# Varying a nanobody against GhoS, side chain by side chain

The target is GhoS, the endoribonuclease antitoxin of a type V toxin-antitoxin system from Enterobacterales.

Target sequence: MSDHDLKRYIVTLSYSDESLGDLQSLNSVMVSGGYTTTLHDDEGHSHELGTNSFGIISALEQHEIAEHAAGLADVALHRKAEVKISTLSEFLQAKP

Starting nanobody, numbered sequentially rather than by an antibody scheme: QVQLVETGGGLVQPGGSLRLSCTASGFTFSSSFMHWVRQAPGKGLEWLSGISGRSGGTFYADSVKGRFTISRDNAKNTLYLQMNSLQPDDTAVYFCAKIRRVESGKYSLYWGQGTQVTVSS

Predicted starting complex, target first:
């Protein structure tokens, strides 16, 4: 696996009836699964990703990242969540 | 119909090892991201490990990293979890699980009946 295959993915989870306990559980489980709440860009600048968004650097394809994150989210939340995958660049461009 | 059958659980002394197996049918195993999850008595689910289908990339929860090894044999449609240095805190029912995409951005979890692991002196 070569370095040109690595991508900075942002996983954003959407689910109903958020509680503080849900937010804490999701953060704990996602971090346990190898995700972070911040991510560095290509220039080394660190970005906070915000509520329900998590970063990972990986050579996996987008659908594999989605399946990884969906499994973690299901364990954390015990209900269906929508999983949106973007690159860090796409994520930063979509911010106001 | 998706089916996942876990085997290999049992009683083991602290410091011991077990190898769990999960036999899969009803889907294309070789392209599926697979997970191991456990549930200790009276507690919620704990995610342990995951493995990608094509690349074989692996992921581990901090609590098991260095002690557990996930692997797969796509020719046998079988997922494995090698567990070393087992401690009483590892006592749980262990499940293999698969995520199925149901719609864009929406996923469902499938899991087996589980296999009991008991770590006790």
């Amino acid at each position: 696996m070569s370095d040109h295959d690595l991508k900075r993915y942002i996983v954003t989870l959407s689910y109903s009836d958020e509680s503080l306990g849900d937010l804490q559980s999701l953060n704990s489980v996602m971090v346990s699964g190898g995700y972070t709440t911040t991510l560095h860009d290509d220039e080394g600048h660190s970005h906070e990703l915000g509520t329900n968004s998590f970063g990972i650097i990986s050579a996996l394809e987008q659908h594999e990242i989605a399946e990884h994150a969906a499994g973690l989210a299901d364990v954390a939340l015990h209900r269906k969540a929508e999983v949106k995958i973007s690159t860090l660049s796409e994520f930063l461009q979509a911010k106001p | 119909q998706v089916q996942l059958v876990e085997t290999g659980g049992g009683l083991v002394q602290p410091g011991g090892s077990l190898r769990l197996s999960c036999t899969a049918s009803g889907f294309t195993f070789s392209s599926s991201f697979m997970h191991w999850v456990r549930q200790a008595p009276g507690k919620g689910l704990e995610w342990l490990s995951g493995i990608s289908g094509r690349s074989g990339g692996t992921f581990y929860a901090d609590s098991v990293k260095g002690r557990f090894t996930i692997s797969r044999d796509n020719a046998k449609n079988t997922l494995y979890l090698q567990m070393n240095s087992l401690q009483p805190d590892d006592t749980a029912v262990y499940f293999c699980a698969k995520i199925r995409r149901v719609e864009s951005g929406k996923y469902s979890l499938y899991w087996g009946q589980g296999t009991q692991v008991t770590v006790s002196s």

All structures and binding outcomes here are computer predictions, not measurements.

## 1. I99V

The I99V variant is predicted to associate with GhoS more readily than the starting design. In the binder's CDR3 loop, I99 rests against E67, A70 and G71 on a target helix. Valine, one carbon smaller, keeps E67 and A70 but lets go of G71. The binder's L109 picks up that glycine, and its V102 reaches target K80. The shorter side chain may let the loop settle more comfortably against the helix. This design becomes the running best.

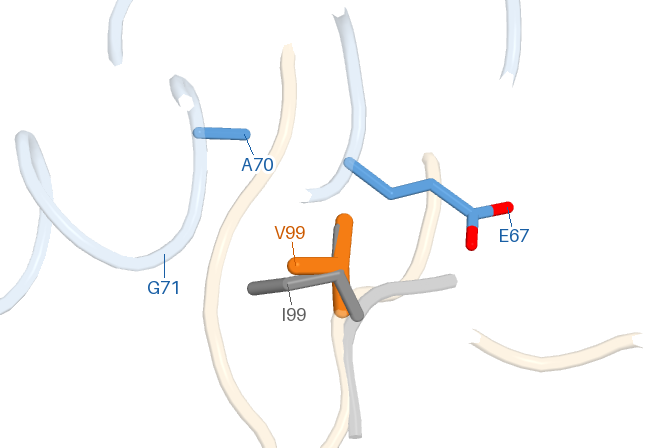
I99V beside target E67, A70 and G71, with the old side chain gray, the new one orange and target residues blue. Each close-up shows one of several predicted models, with close polar atoms joined by dashes; the text follows the consensus of the predictions, so the two can differ.

## 2. F59N and Y107M

With F59N and Y107M, predicted binding is on par with that of the running best. In CDR2, F59 lies against target L60 and H68; asparagine gives up L60 but hydrogen-bonds to the backbone of target G33. In CDR3, methionine keeps the tyrosine's contacts with target A70 and V83, adding A66 and a backbone hydrogen bond to A81. Both changes could be harmless, or one could offset the other. Neither is kept.

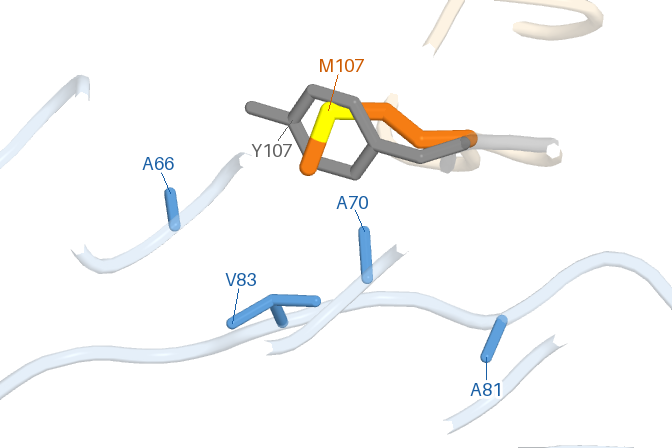
Y107M among target A66, A70, A81 and V83.

## 3. S108W and L109N

For S108W with L109N, both in CDR3, we'd expect weaker binding than the running best's. S108 only grazes target D74, whereas tryptophan leans on K80. Asparagine stays against D74 but loses the leucine's contact with target G71 and its backbone hydrogen bond to D74. Over in CDR1, F33 and H35 lose their hydrogen bonds to target E67, suggesting that the disturbance spreads along the helix. The pair is dropped.

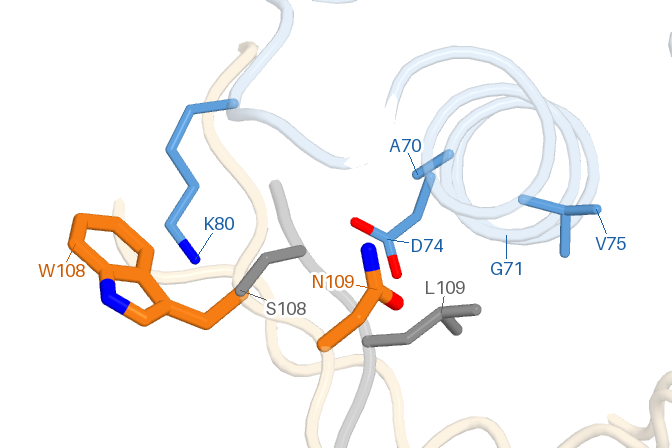
S108W and L109N near target A70, G71, D74, V75 and K80.

## 4. S52D and S108D

I'd call S52D with S108D a loser for predicted binding, far behind the running best. In CDR3, D108 trades the serine's faint contact with target D74 for a salt bridge to K80. In CDR2, where S52 just brushes target L60 and E64, aspartate presses against L60 and puts a negative charge beside the negative E64. That repulsion is a likely culprit, although the paired changes leave it unproven. Both serines stay.

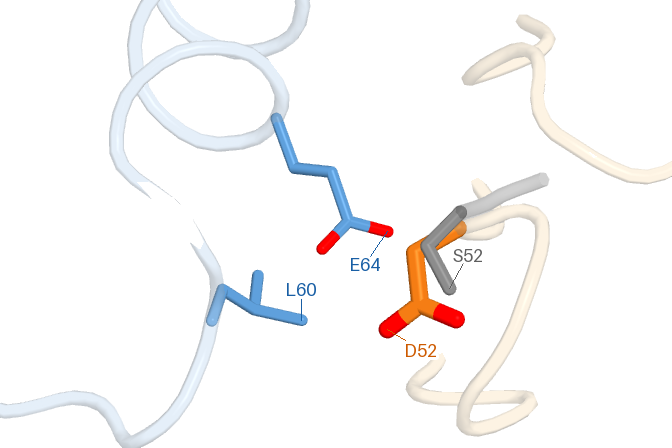
S52D next to target L60 and E64.

## 5. R54N and S104R

The variant carrying R54N and S104R is predicted to associate more readily than the running best. R54, in CDR2, has only a glancing contact with target E64, and asparagine holds no lasting contact at all. Position 104, in CDR3, makes no steady contact as either serine or arginine. The contacts don't explain this gain, and neither change can take the credit alone. Both are carried forward.

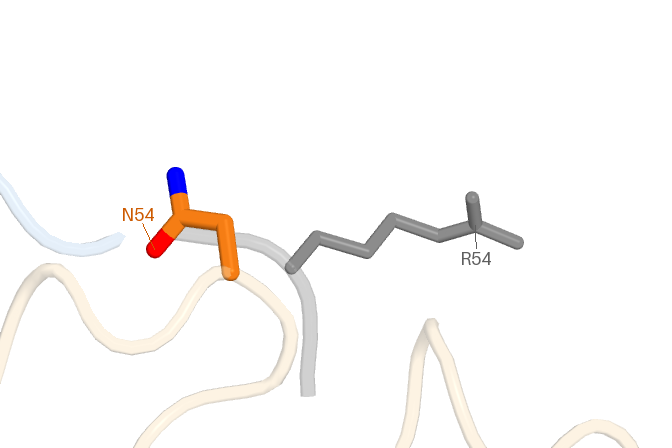
R54N, with no target residue close enough to be drawn.

## 6. G53H and Y107D

Assessed together, G53H and Y107D give weaker modelled binding than the running best. Histidine in CDR2 keeps the glycine's backbone hydrogen bond to target E64 and adds side-chain bonding and packing there. Aspartate, however, only skims the target's A70 and V83, where Y107 nestled, and the binder's G105 loses its backbone pairing with V83. Putting a short, charged group on a nonpolar patch plausibly outweighs the additions. Neither change is kept.

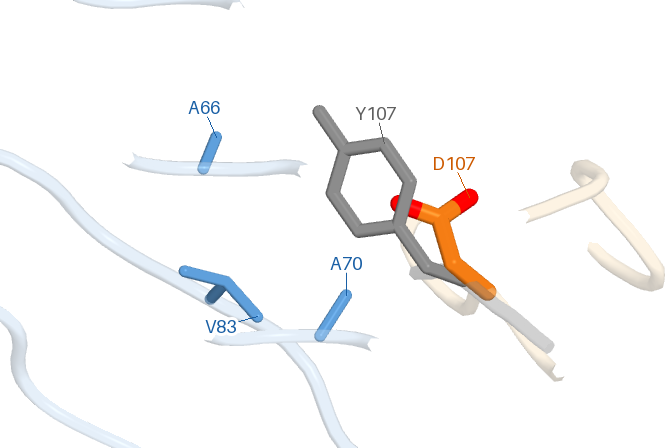
Y107D facing target A66, A70 and V83.

## 7. F59L

For F59L, we'd expect binding to be far weaker than the running best's. The CDR2 phenylalanine here spans target I56, L60 and H68, while leucine reaches only H68. Nearby, the binder's S52 loses touch with L60, and its G53 loses the hydrogen bond to target E64.

This lone change shows that being hydrophobic is not enough at position 59. The broad, flat ring probably helps seat CDR2. Asparagine in design 2 may have been compensated by its new hydrogen bond or by its partner change. F59 stays.

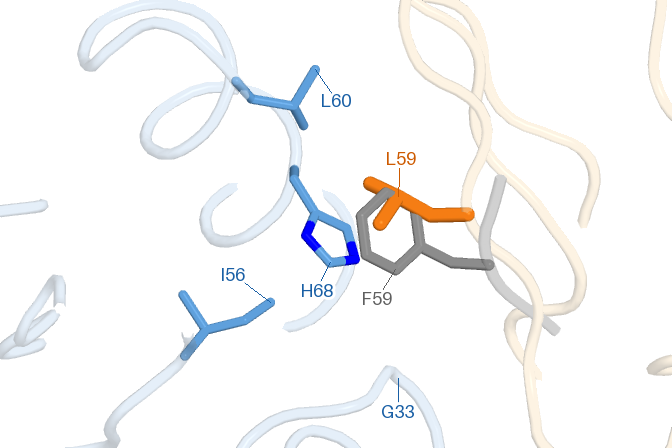
F59L with target G33, I56, L60 and H68.

## 8. V102D and K106Y

I'd call V102D with K106Y a winner over the running best for predicted binding. Both sit in CDR3. V102 simply rests against target K80, whereas aspartate forms a salt bridge with it. K106 contacts target E82 alone, whereas tyrosine lies along K80, A81 and E82 and hydrogen-bonds to E82. The backbone pairing shifts too: binder G105 releases target V83, and binder Y107 bonds to A81.

A complementary charge and a broad ring with a polar tip both seem suited to this charged stretch, though their contributions can't be separated. This design is the new running best.

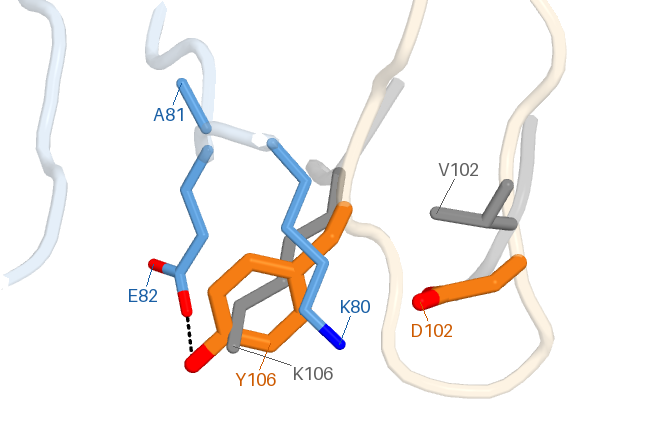
V102D and K106Y alongside target K80, A81 and E82.

## 9. N54M and F59S

With N54M and F59S in CDR2, the nanobody is predicted to associate less readily than the running best. Unlike N54, M54 engages the target, touching E64 and bonding to it through the backbone. Serine hydrogen-bonds to the backbone of target G33 but gives up the ring's contacts with L60 and H68. Given design 7, that lost packing is the likelier cause. The pair is set aside.

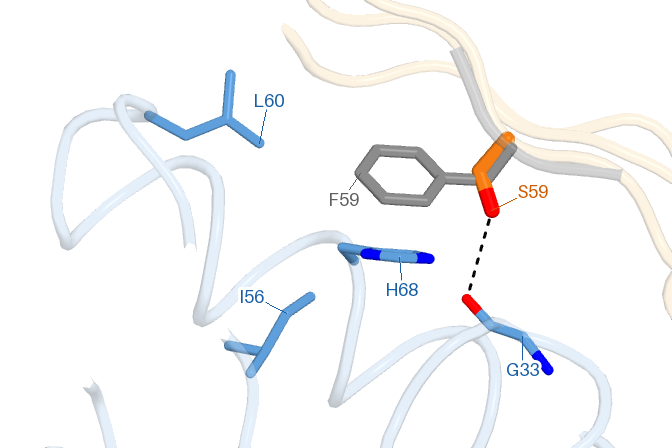
F59S near target G33, I56, L60 and H68.

## 10. N54S and V99I

When N54S and V99I are assessed, computed binding is weaker than that of the running best. Serine makes hydrogen bonds to target E64 that asparagine lacked, and isoleucine regains target G71, while the binder's S52 exchanges contact with L60 for a hydrogen bond to E64. Added contacts evidently need not mean a better fit. The result agrees with design 1's preference for valine, though N54S may contribute. N54 and V99 remain.

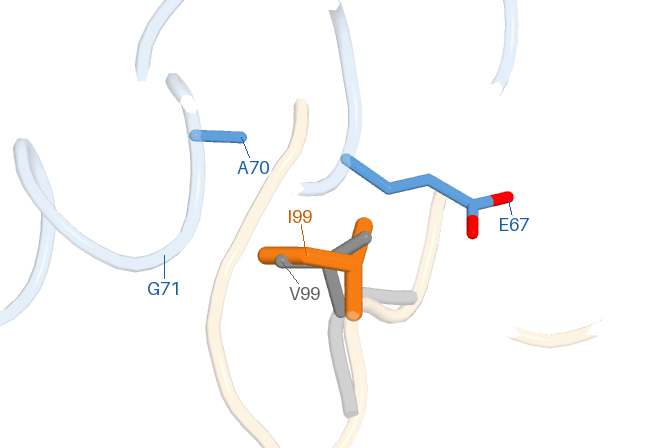
V99I against target E67, A70 and G71.

## 11. F33H and V99R

For F33H with V99R, we'd expect much weaker binding than the running best's. The variant can't be placed reliably on the target, so its contacts are unknown. Beforehand, F33 in CDR1 covers target E67 and H68, and V99 sits against E67 and A70. Arginine may be too long for that space despite the nearby negative charge, and histidine may be too polar a substitute for phenylalanine. Both are discarded.

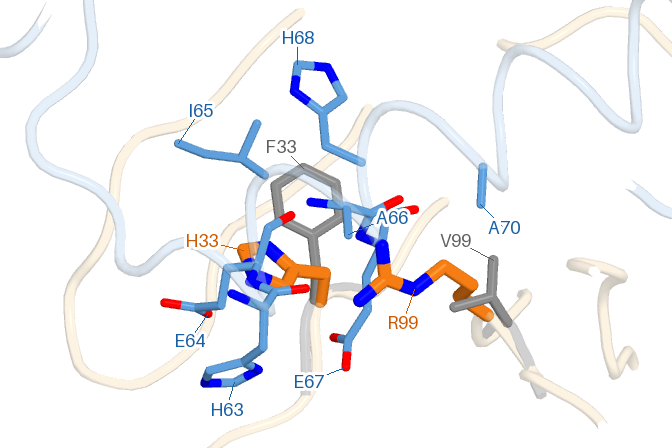
F33H and V99R, laid onto the earlier design's pose, near target E64, E67, H68 and A70.

## 12. G57M

I'd call G57M neutral for predicted binding, level with the running best. The CDR2 glycine hardly reaches target L60, while methionine settles against it. The binder's F33 also gains contact with L60, but its F59 loses it. This looks like a reshuffling of neighbors around one leucine with no net benefit, and glycine stays.

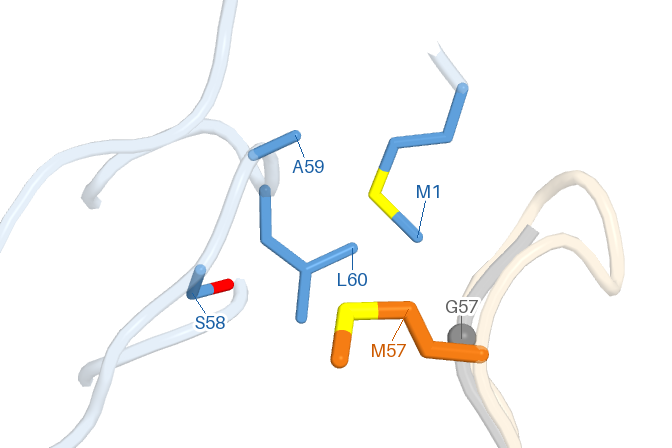
G57M beside target M1, S58, A59 and L60.

## 13. S31N and S32R

The variant with S31N and S32R, both in CDR1, is predicted to associate about as readily as the running best. Position 31 remains on the fringe of target H63, E64 and E67. Arginine at 32 turns a faint contact with E67 into packing and a salt bridge. Charged groups must shed water to pair up, which may cancel the benefit here. Neither change is carried forward.

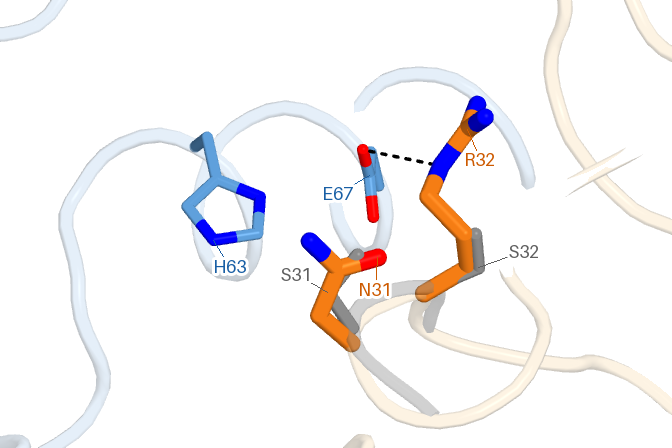
S31N and S32R near target H63 and E67.

## 14. F33I and Y106S

With F33I and Y106S, modelled binding is far weaker than that of the running best. In CDR1, isoleucine holds on to target E67 but touches E64 in place of H68, and the binder's H35 and G53 lose their hydrogen bonds to the helix. In CDR3, serine retains target K80 but lacks the tyrosine's hold on A81 and E82. Removing either aromatic ring could account for the drop, and both rings are retained.

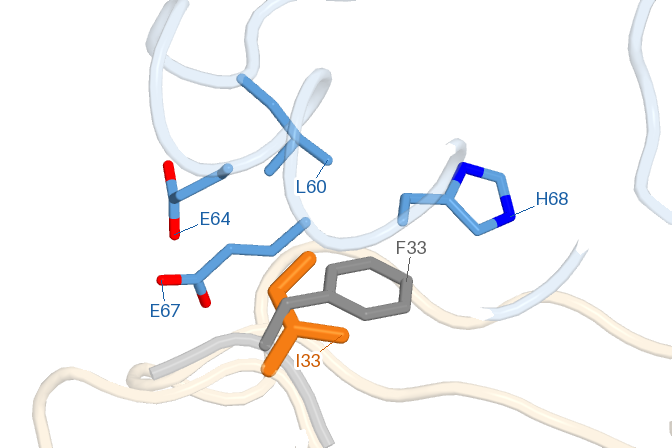
F33I among target L60, E64, E67 and H68.

## 15. N54W and V99L

For N54W with V99L, we'd expect weaker binding than the running best's. Tryptophan brings a previously unengaged CDR2 position onto target H63 and E64. Leucine touches target E67 and A70 just as valine does, yet the binder's F33 and H35 lose their hydrogen bonds to E67, and H35 slips off H68. Extra bulk at either changed position may nudge CDR1 out of place. The running best is unchanged.

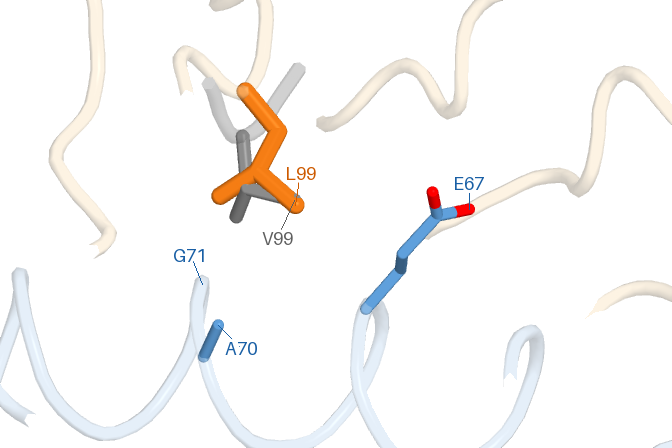
V99L facing target E67, A70 and G71.

## 16. G53K

I'd call G53K a draw with the running best for predicted binding. Lysine preserves this CDR2 position's backbone hydrogen bond to target E64, lies against that residue and forms a salt bridge with target E61. There is apparently room for a long side chain, but the cost of pinning down a flexible, hydrated lysine may offset the attraction. G53 stays.

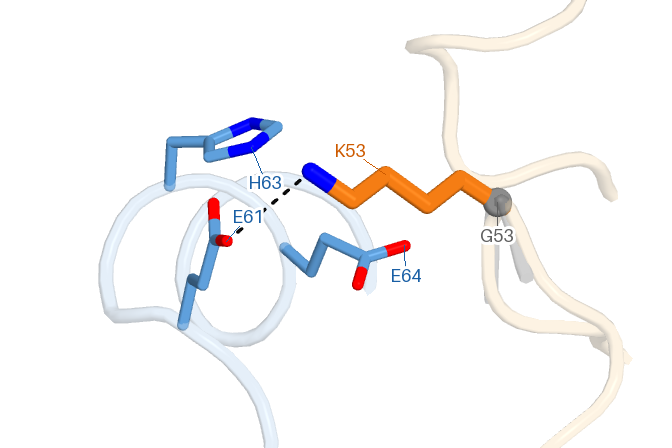
G53K with target E61, H63 and E64.

## 17. Y107L

The Y107L variant is predicted to associate about as readily as the running best. Leucine reproduces the CDR3 tyrosine's contacts with target A70 and V83 and its backbone bond to A81, although neighboring Y106 loses its hydrogen bond to target E82. Together with the methionine and aspartate variants, this suggests that position 107 needs nonpolar bulk, with or without a ring. Tyrosine is retained.

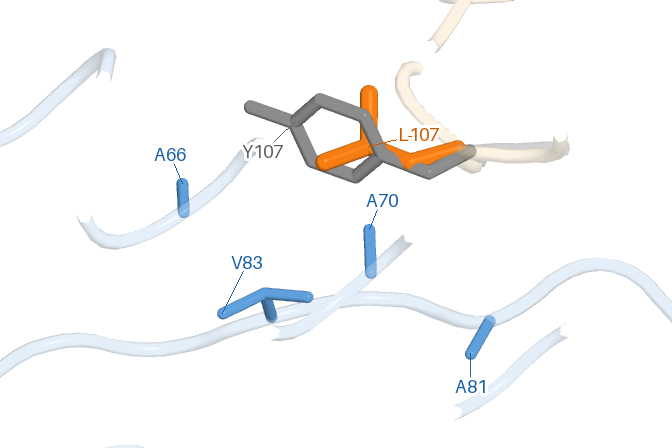
Y107L among target A66, A70, A81 and V83.

## 18. S52L

Assessed alone, S52L gives far weaker predicted binding than the running best. The CDR2 serine fits against target L60, and leucine touches both L60 and E64. Meanwhile, hydrogen bonds disappear across the interface: from binder G53 to target E64, from Y106 to E82, and from L109 to D74. Leucine probably wedges the surfaces out of alignment, and crowding could also have contributed with aspartate in design 4. The change is dropped.

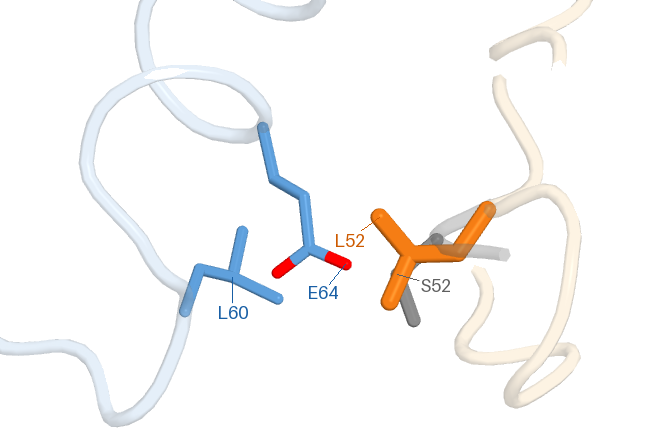
S52L next to target L60 and E64.

## The overall best design

Design 8 is the overall best, with predicted binding far stronger than the start's and a confidently modelled interface. It carries R54N, I99V, V102D, S104R and K106Y.

Final sequence: QVQLVETGGGLVQPGGSLRLSCTASGFTFSSSFMHWVRQAPGKGLEWLSGISGNSGGTFYADSVKGRFTISRDNAKNTLYLQMNSLQPDDTAVYFCAKVRRDERGYYSLYWGQGTQVTVSS

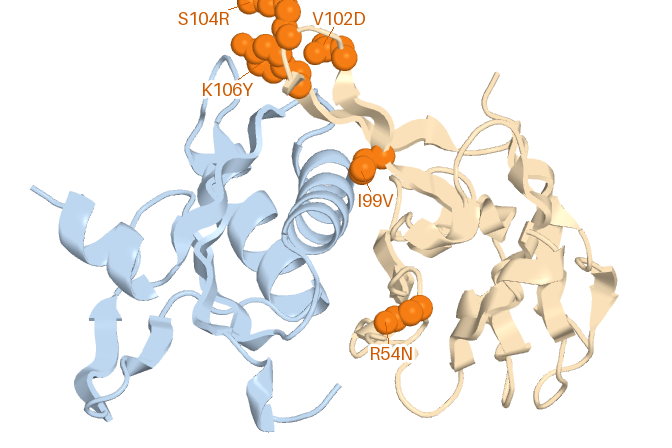
The whole final complex, with the target pale blue, the binder pale orange and side chains that differ from the start as orange spheres.

## What GhoS wants from a binder

Around the target's L60 and the helix from H63 to V75, the predictions favor aromatic rings alongside compact residues. Binder F59 covers L60 and H68, and leucine is a poor substitute. F33 covers E67 and H68, though it is only varied in paired changes. Position 52 does best as a small, uncharged serine, and position 99 as valine rather than anything larger. Binder H35, L109 and framework W47 also hold the helix, but their individual importance is untested.

Along target K80 to V83, the predictions favor the combination of an acidic binder residue at 102 and tyrosine at 106. Next door, position 107 suits a sizeable nonpolar side chain over target A70 and V83, with its backbone bonded to A81.

They disfavor bulk at binder position 52 and, less certainly, negative charge at 52 or 107. Designs that lose the hydrogen bond from binder H35 to target E67 consistently fare worse, while extra salt bridges from positions 32 and 53 bring no evident gain. A new contact seems worth little here if it disturbs the close fit along the helix.